# Antibody swaps against ribosomal protein L21

Target, 50S ribosomal protein L21 from Thermodesulfobium: MVYVLKIRGKEFLAAPGDKIKVPFIEGLSVGEKFVVENALVFDEEPEIRTSNVETLVEGSGKERTVIAFKYRPKKGYRNKKGNRQKFTLLRVSKI

Starting antibody Fv, with heavy (H:) and light (L:) chains each numbered sequentially: VH: EVQLQQSGPELVKPGASVKISCKASGYDSTRLNINWVKQSHGKSLEWIGDIDAEKDKTSYNQKFKARATLTVDKSSSTAYMELRSLTSEDSAVYYCVKRVVSRQPAGIDYVWGTGTTVTVSS VL: DIVMTQSPASLAVSLGQRATISCRASKSVDLNFPYALHWYQQKPGQPPKLLIYLAKFLASGVPVRFSGSGSGTDFTLNIHPVEEEDVATYYCQHHENRRSTFGSGTKLEIK

Predicted complex (target, then binder):
Amino acid sequence: MVYVLKIRGKEFLAAPGDKIKVPFIEGLSVGEKFVVENALVFDEEPEIRTSNVETLVEGSGKERTVIAFKYRPKKGYRNKKGNRQKFTLLRVSKI
Amino acid sequence: EVQLQQSGPELVKPGASVKISCKASGYDSTRLNINWVKQSHGKSLEWIGDIDAEKDKTSYNQKFKARATLTVDKSSSTAYMELRSLTSEDSAVYYCVKRVVSRQPAGIDYVWGTGTTVTVSS
Amino acid sequence: DIVMTQSPASLAVSLGQRATISCRASKSVDLNFPYALHWYQQKPGQPPKLLIYLAKFLASGVPVRFSGSGSGTDFTLNIHPVEEEDVATYYCQHHENRRSTFGSGTKLEIK
Repeated sequence: MVYVLKIRGKEFLAAPGDKIKVPFIEGLSVGEKFVVENALVFDEEPEIRTSNVETLVEGSGKERTVIAFKYRPKKGYRNKKGNRQKFTLLRVSKI
Repeated sequence: EVQLQQSGPELVKPGASVKISCKASGYDSTRLNINWVKQSHGKSLEWIGDIDAEKDKTSYNQKFKARATLTVDKSSSTAYMELRSLTSEDSAVYYCVKRVVSRQPAGIDYVWGTGTTVTVSS
Repeated sequence: DIVMTQSPASLAVSLGQRATISCRASKSVDLNFPYALHWYQQKPGQPPKLLIYLAKFLASGVPVRFSGSGSGTDFTLNIHPVEEEDVATYYCQHHENRRSTFGSGTKLEIK
């Protein structure tokens, strides 16, 4: 079976036991449970179902900087330091 | 690696019936869930129905419900579609289709059979 | 039943350019299945082949020049850059529990 998880406005494909990197979720500690509500469940049955999917928080971090100035004019606008994208690591429950 | 092999072309007279086979291989044989789709020349695809062999449930498009019968032989991993009271409008290619779920990487595919051409001629 | 309105019926695009194909559902589907829309490619003499599932996910082995977007009632398949091997008919499919509906198809040609 495969889940489609909607987390912080983004969709993620994951099988039970997979680890996924999602947009940072405030207030979570390593070892804490995080439940994804109304995930789509796909298996080989014709019916597409929904379920709540339990995950385990395994960590957090920051991505490398994404350059946001690609389309800016050449004029002397101050370079802004790129925002580092924070992430949370979740392990999808094996059930 | 999942493959759906369909029976060969059929030439039949109006009013007759046809029974098309779809043999599945390369998957767990306990879960044979098959959709059937009609494609008329120059026209869009039409879903006919599906069968859940494990739960022994069928669902039909209302358009085909009176004339179509979906069955499965689990021992041979073969799905069947019978279409009765054929007219020239039933001349088409018929496909069986199976959803396949992968885990590494997580993903979905829809595998289509080889197709069976049915020609209804007077 | 959901009616899938696909446009255009045919499309001619120069090599290297962008092809855009639209699919509109007659009503929004169950909120629990917001992206139950798939895209297929069919070349002459072949069965349809899955390109995009759930509006946006690329099927295995499909080049990244294919992409899908949309939600609710309006969905788009983009091909950029268009290559000669992309000459085919493209179909959208809406899937609901135990029911399915296909669009009428879009023929893509190279000009």

All structures and effects described here are computed predictions, plausible but untested by experiment.

## The light-chain loops

Q: Is predicted binding enhanced by the variant with L:D30K, L:N32G and L:E96R?

A: No, it is essentially unaltered, so the starting design remains the parent, the best design so far. L:Asn32 only grazes target Leu40, and none of the new residues holds a steady contact, which may explain why the changes in charge matter little. L:Phe33 gains packing against target Val4, Leu5 and Lys6, without a net benefit.

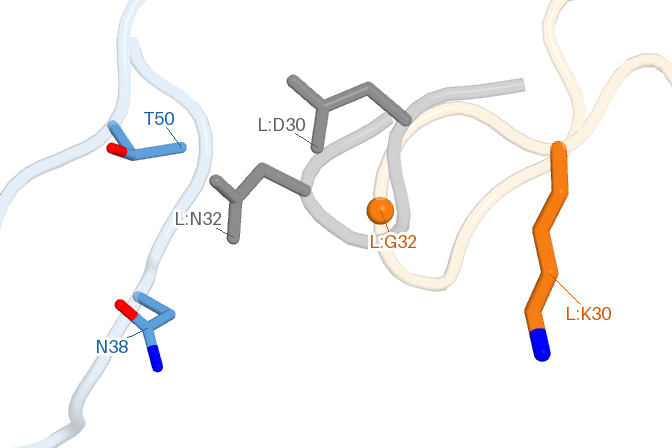
L:N32G and L:D30K near target Asn38 and Thr50, with old side chains gray, new ones orange and target residues blue. In every panel, a dashed line is a polar contact in that particular model; only those that persist from model to model count as bonds in the text.

Q: Claim: the variant with L:F33V, L:F57Y and L:R98I is predicted to bind about as well as the parent. True or false?

A: True, and the parent stays. The smaller L:Val33 gives up target Leu40 and Ile48, while L:Tyr57 keeps the ring's packing and adds a hydrogen bond to target Glu11. L:Ile98 meets target Glu47 instead of Pro46. Elsewhere, H:Lys57 gains a salt bridge to Glu47 and L:Asn97 loses its contacts, so gains and losses may cancel.

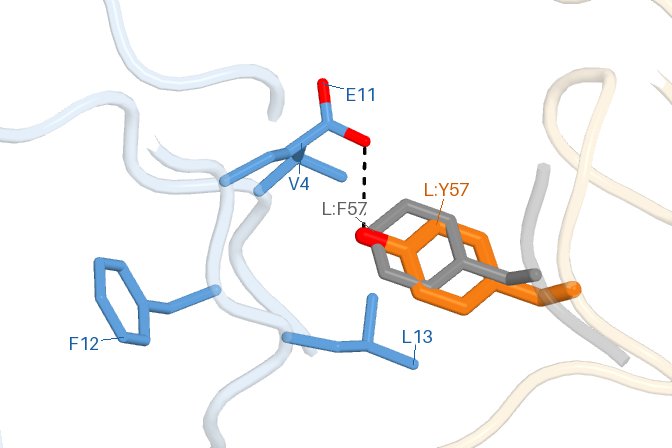
L:F57Y beside target Val4, Glu11, Phe12 and Leu13.

## The heavy chain and the target's acidic loop

Q: Could you say whether H:N33K, L:Y53L and L:F57E together are favourable for predicted binding?

A: No, unfavourable, and the parent is kept. H:Lys33 lies against target Glu44 and Glu45 but lacks the asparagine's hydrogen bond to the Glu44 backbone. Both light-chain swaps take aromatic rings off target Leu13, and L:Glu57 puts a negative charge beside target Glu11. Lost nonpolar cover and charge repulsion are both plausible costs.

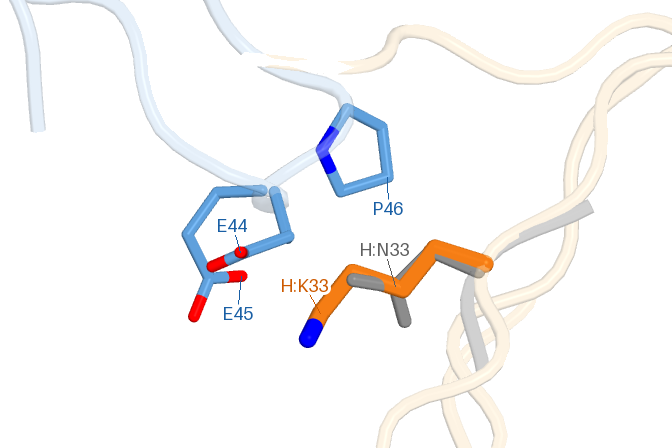
H:N33K beside target Glu44, Glu45 and Pro46.

Q: Do H:R99Y, L:N32I and L:N97F enhance modelled binding?

A: No, it is about the same, and the parent stands. H:Arg99 hydrogen-bonds to the target backbone at Asp43 and Glu45. H:Tyr99 does so at Glu44 and Glu45 and still touches Phe42, suggesting that this job needs no positive charge. L:Ile32 reaches target Thr50, while L:Phe97 forfeits a hydrogen bond to the backbone of target Ile48.

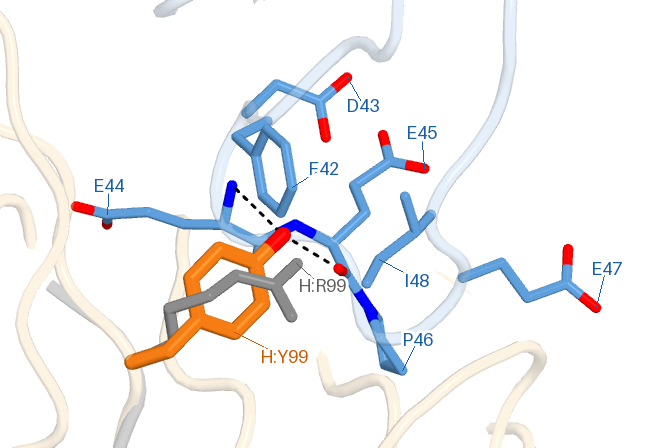
H:R99Y along the target stretch from Phe42 to Ile48.

Q: True or false: H:N33Y, H:R103Q and L:N32G leave predicted binding about equal to the parent's?

A: False; this variant is predicted to bind better and becomes the parent. H:Tyr33 trades the hydrogen bond to target Glu44 for packing against Pro46, and aromatic rings generally pair well with proline. H:Gln103 stays against target Ala15 and adds a hydrogen bond to the Met1 backbone. L:Gly32 merely brushes target Lys6 and has already appeared in a neutral variant, so the heavy-chain swaps seem the likelier contributors.

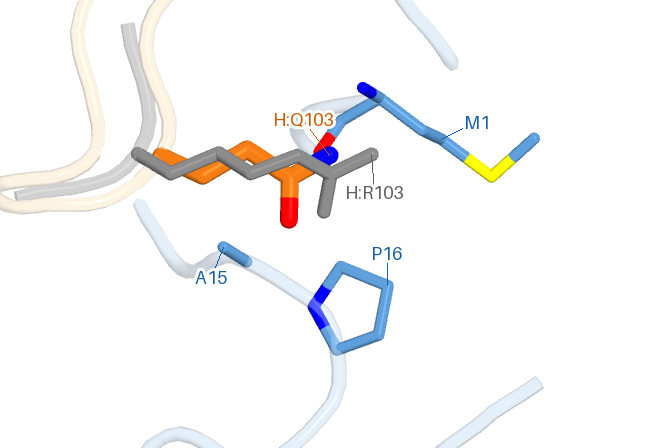
H:R103Q beside target Met1, Ala15 and Pro16.

## The target's strands and flanking loops

Q: Are H:Y33W, H:A106Y and L:Y35L a favourable combination for computed binding?

A: No, strongly unfavourable, so the parent stays. H:Ala106 nestles among target Val2, Leu13, Ala14 and Ala15. Tyrosine keeps only Ala15 of these and hydrogen-bonds to Asp18, as though too large for the original spot. L:Leu35 loses the tyrosine's contact with target Leu40, while H:Trp33 still rests on target Pro46.

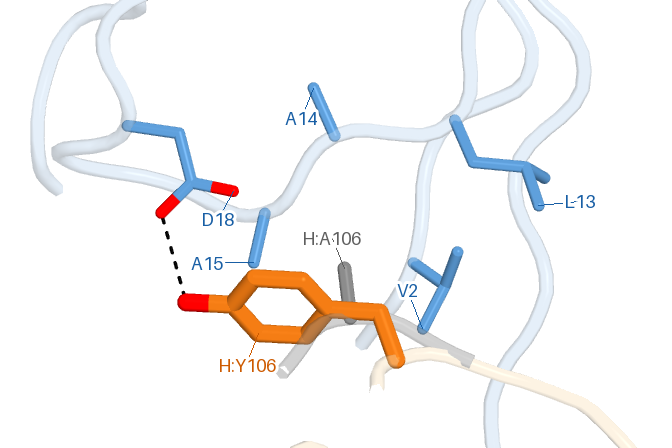
H:A106Y with target Val2, Leu13, Ala14, Ala15 and Asp18.

Q: Is predicted binding enhanced by H:Y33F, H:V101E and L:P34Y?

A: No, it is diminished, and the swaps are dropped. H:Glu101 retains target Val2 and Phe42 but loses Met1 and Asp43. A carboxylate probably sits poorly on nonpolar residues next to an acidic loop. H:Phe33 keeps its contact with target Pro46, and L:Tyr34 gains packing against target Val4, Glu11 and Leu40, although L:Phe33 loses Leu40.

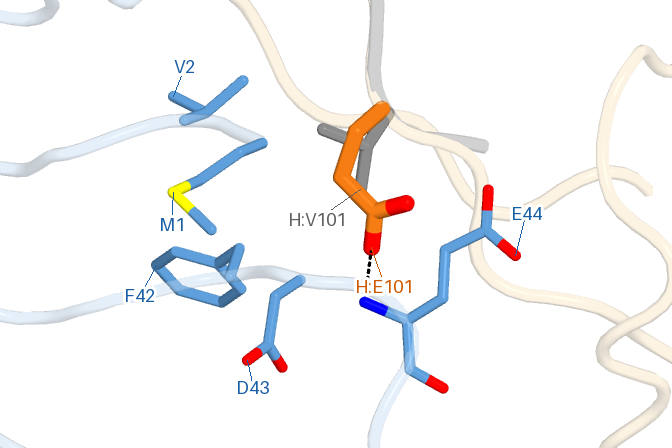
H:V101E with target Met1, Val2, Phe42, Asp43 and Glu44.

Q: Claim: the variant with H:R31N, H:K57E and L:P34L roughly matches the parent in modelled binding. True or false?

A: False; it is modelled to bind better and becomes the parent. Where L:Pro34 only skims target Glu11, L:Leu34 settles against Val4 and Leu40, a good nonpolar match. That may outweigh the loss of the salt bridges from H:Arg31 and H:Lys55 to target Glu45. Neither H:Lys57 nor H:Glu57 holds a steady contact.

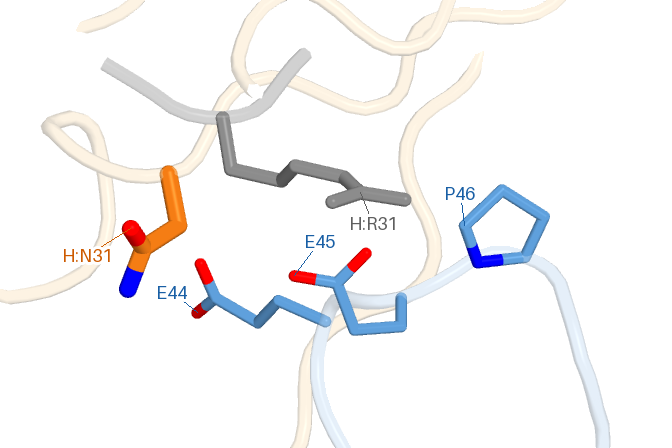
H:R31N beside target Glu44, Glu45 and Pro46.

Q: Would you expect H:I34M, H:G107T and L:A55S to be favourable for binding?

A: The prediction is neutral, and the parent is retained. H:Met34 and L:Ser55, like the residues they replace, make no lasting target contact. H:Thr107 grazes target Val2 and Leu13 just as glycine does. Neighbouring H:Ile108 gains packing against both, to no evident advantage.

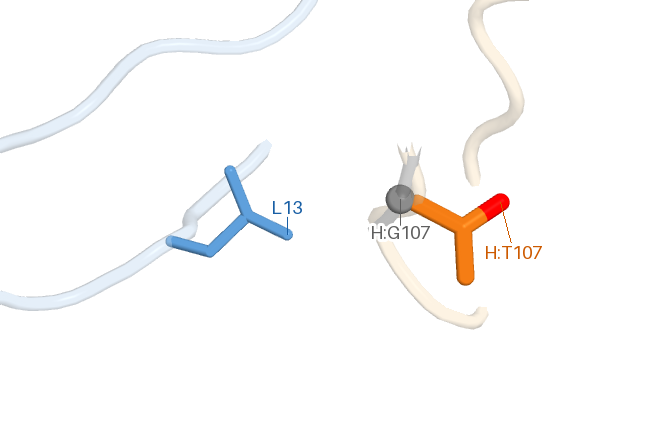
H:G107T near target Leu13.

## CDR-H3 and its neighbours

Q: Do H:R99G, L:L34G and L:Y53D enhance predicted binding?

A: No, it is greatly diminished, and the parent stays. The variant cannot be placed reliably on the target, so its contacts are unknown. In the parent, H:Arg99 hydrogen-bonds to the backbone of target Glu45 and Pro46, L:Leu34 covers Val4 and Leu40, and framework residue L:Tyr53 covers Leu13. Replacing them together probably removes several supports, and the glycines may loosen their loops.

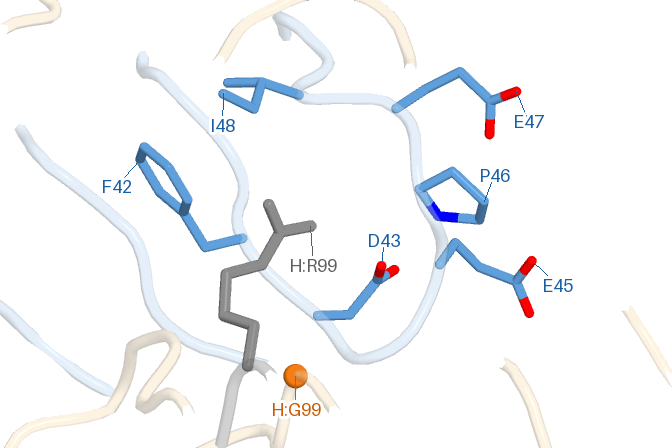
H:R99G, overlaid on the parent's pose, with target Phe42, Asp43 and Glu45 through Ile48.

Q: True or false: with H:K98H, H:R99I and L:F57N, computed binding stays about level with the parent's?

A: False; it is computed to be far worse, and the variant is set aside. H:His98 loses the lysine's salt bridge to target Glu44, and the H:Ile99 side chain cannot hydrogen-bond to the target backbone. The small, polar L:Asn57 lets go of target Val4 and Glu11. The whole binder shifts, plausibly because both chains lose anchors.

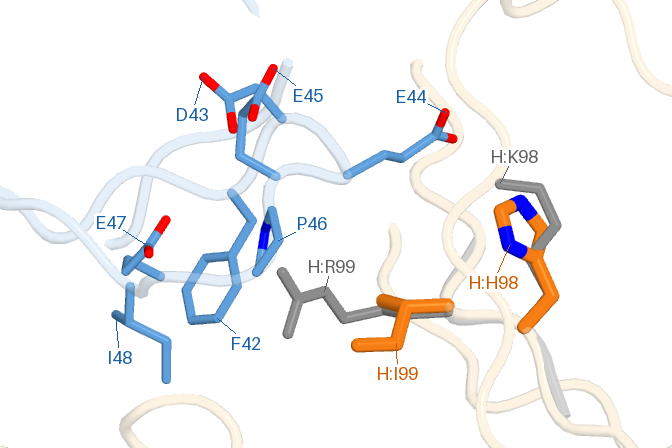
H:R99I and H:K98H along target Phe42 to Ile48.

Q: Could you say whether H:Y33H, H:A106M and H:I108V favour predicted binding?

A: No, they are strongly unfavourable, and the parent stands. The contacts do not explain this, since all three positions keep their target partners: Pro46 for H:His33, the patch around Val2 and Ala14 for H:Met106, and Phe42 for H:Val108. Touching the same residues need not mean fitting them equally well.

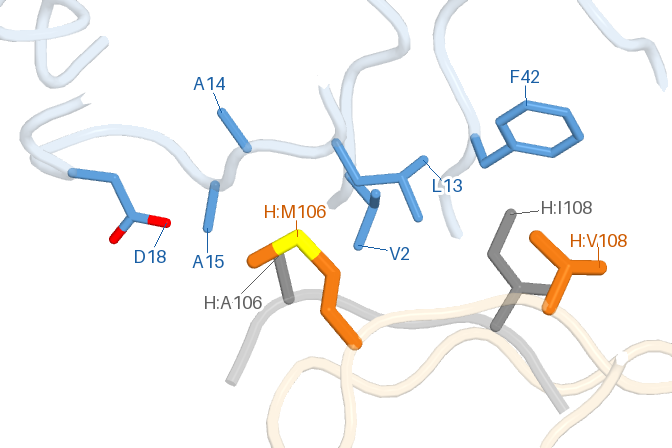
H:A106M and H:I108V with target Val2, Leu13, Ala14, Ala15, Asp18 and Phe42.

Q: Is modelled binding enhanced by H:I108V, L:F33Y and L:L54G?

A: No, it is diminished, so the parent is kept. L:Tyr33 adds hydrogen bonds to the backbone of target Val4 and Asn38 but loses packing against Leu5, Glu11 and Leu40. L:Gly54 gives up the leucine's contact with target Phe42, which the shorter H:Val108 still touches. The new polar bonds may not repay the lost packing.

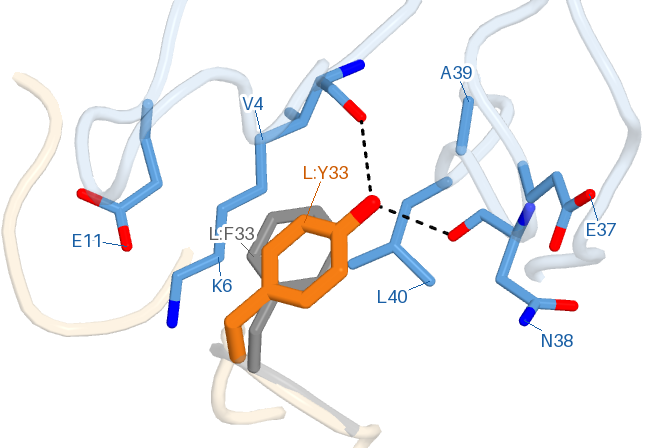
L:F33Y with target Val4, Lys6, Glu11, Asn38 and Leu40.

Q: Claim: the parent and the variant with H:N31K, H:R99N and L:F57M are predicted to bind about equally. True or false?

A: False; the variant is predicted to bind better and becomes the parent. H:Lys31 forms a salt bridge with target Glu45, where asparagine only brushes Glu44. H:Asn99 hydrogen-bonds to the backbone of target Glu44 and Glu45, and H:Val101 gains a backbone hydrogen bond to Glu44, perhaps because the loops fit more closely without the long arginine. L:Met57 preserves the packing against target Val4 and Glu11. No single swap can take the credit.

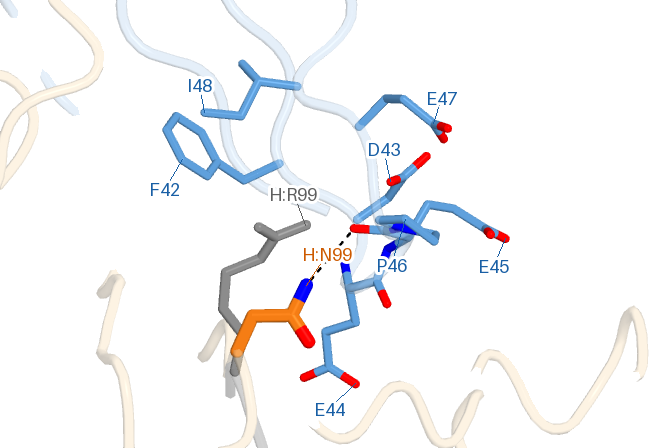
H:R99N along target Phe42 to Ile48.

## Around target Phe42 and Pro46

Q: Are H:Y33D, H:V101I and H:A106G favourable for computed binding?

A: No, strongly unfavourable, and the parent stays. H:Asp33 abandons target Pro46 and brings a like charge near Glu45. Without alanine's methyl group, H:Gly106 only skims the target. H:Ile101 keeps valine's contacts, but H:Asn99 loses its bonds to the target backbone. Repulsion and an underfilled nonpolar patch may both contribute.

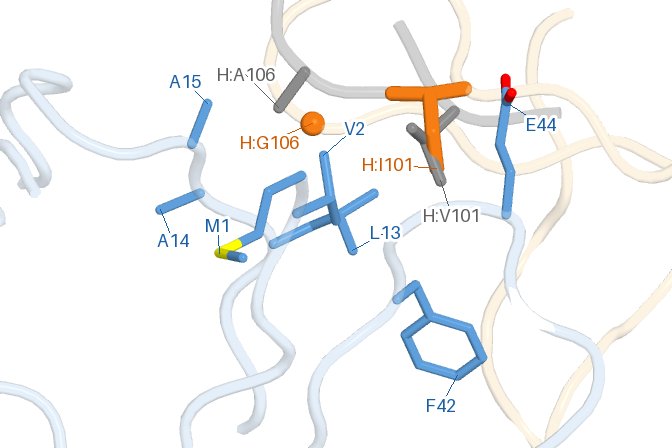
H:V101I and H:A106G with target Val2, Leu13, Ala14, Ala15, Phe42 and Glu44.

Q: Does the variant with H:K31G, H:D52L and L:L54P enhance predicted binding?

A: No, it diminishes it greatly and is dropped. H:Gly31 loses the salt bridge to target Glu45, and L:Pro54 scarcely reaches target Phe42. Other light-chain contacts with target Leu5 and Glu11 fade, possibly because proline distorts its surroundings. H:Leu52 stays on target Pro46 and removes a like charge near Glu45, but this does not rescue the variant.

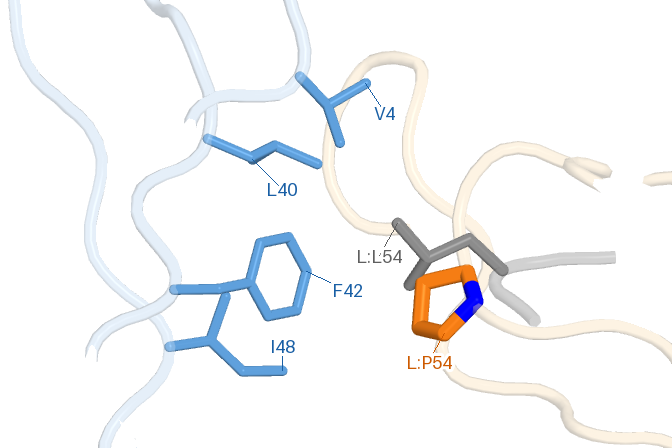
L:L54P with target Val4, Leu40, Phe42 and Ile48.

Q: True or false: H:Y110N, L:F33W and L:Y53S leave modelled binding about equal to the parent's?

A: False; the variant is modelled to bind worse, and the parent stands. L:Trp33 keeps phenylalanine's contacts and adds a hydrogen bond to the backbone of target Asn38. The other swaps remove only glancing contacts, of H:Tyr110 with target Phe42 and Ile48 and of L:Tyr53 with target Val4 and Leu13. Yet H:Asn99 loses its hold on target Glu44, so these tyrosines may support the interface indirectly.

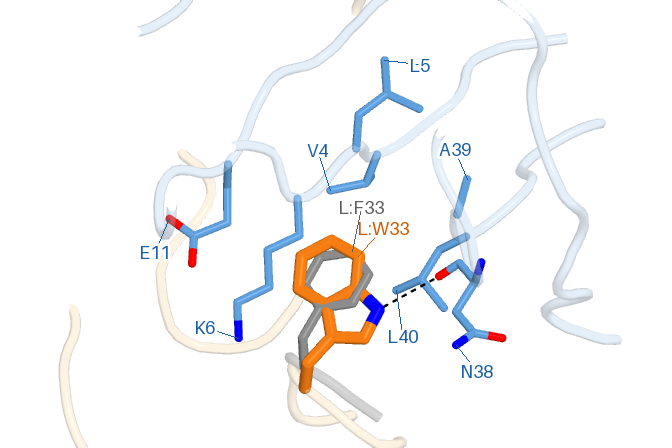
L:F33W with target Val4, Leu5, Lys6, Glu11, Asn38 and Leu40.

## The whole interface

The best design overall carries H:R31K, H:N33Y, H:K57E, H:R99N, H:R103Q, L:N32G, L:P34L and L:F57M. It is predicted to bind far better than the start, with a confidently modelled interface.

Final sequence: VH: EVQLQQSGPELVKPGASVKISCKASGYDSTKLYINWVKQSHGKSLEWIGDIDAEKDETSYNQKFKARATLTVDKSSSTAYMELRSLTSEDSAVYYCVKNVVSQQPAGIDYVWGTGTTVTVSS VL: DIVMTQSPASLAVSLGQRATISCRASKSVDLGFLYALHWYQQKPGQPPKLLIYLAKMLASGVPVRFSGSGSGTDFTLNIHPVEEEDVATYYCQHHENRRSTFGSGTKLEIK

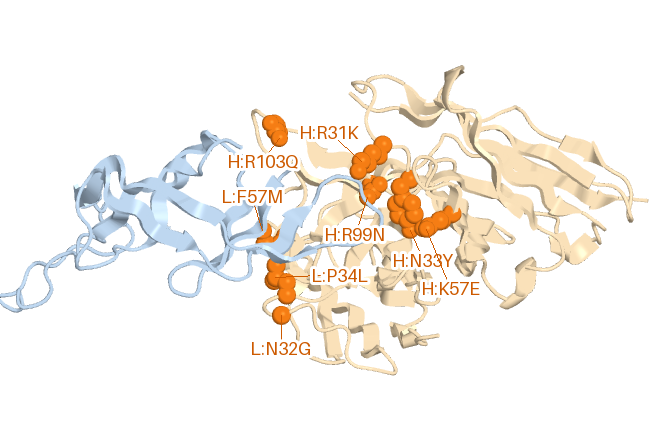
The final complex, with the target pale blue, the binder pale orange and side chains that differ from the start as orange spheres.

What does this target want? Because the swaps come in groups, each preference is an inference.

At the target's acidic loop, the predictions favour backbone hydrogen bonds from H:Asn99 and H:Val101, with H:Tyr33 against Pro46. H:Lys98 pairs with target Glu44, and H:Lys31 and H:Lys55 with Glu45, although one variant improves while losing its Glu45 bridges.

On the target's strands, they favour nonpolar side chains of the right size: small H:Ala106 at Val2 and Leu13, H:Val101, H:Ile108 and L:Leu54 around Phe42, and L:Phe33 and L:Leu34 over Leu40. Methionine or an aromatic ring suits L:57. At the edges, L:Lys56 pairs with target Glu11 and H:Gln103 bonds to the Met1 backbone.

The predictions argue against acidic residues at H:33, H:101 or L:57, glycine or isoleucine at H:99, and replacing L:Tyr53 or L:Leu54. Every variant that enlarges or shrinks H:Ala106 fares far worse, but each also replaces H:Tyr33, so the predictions favour keeping both.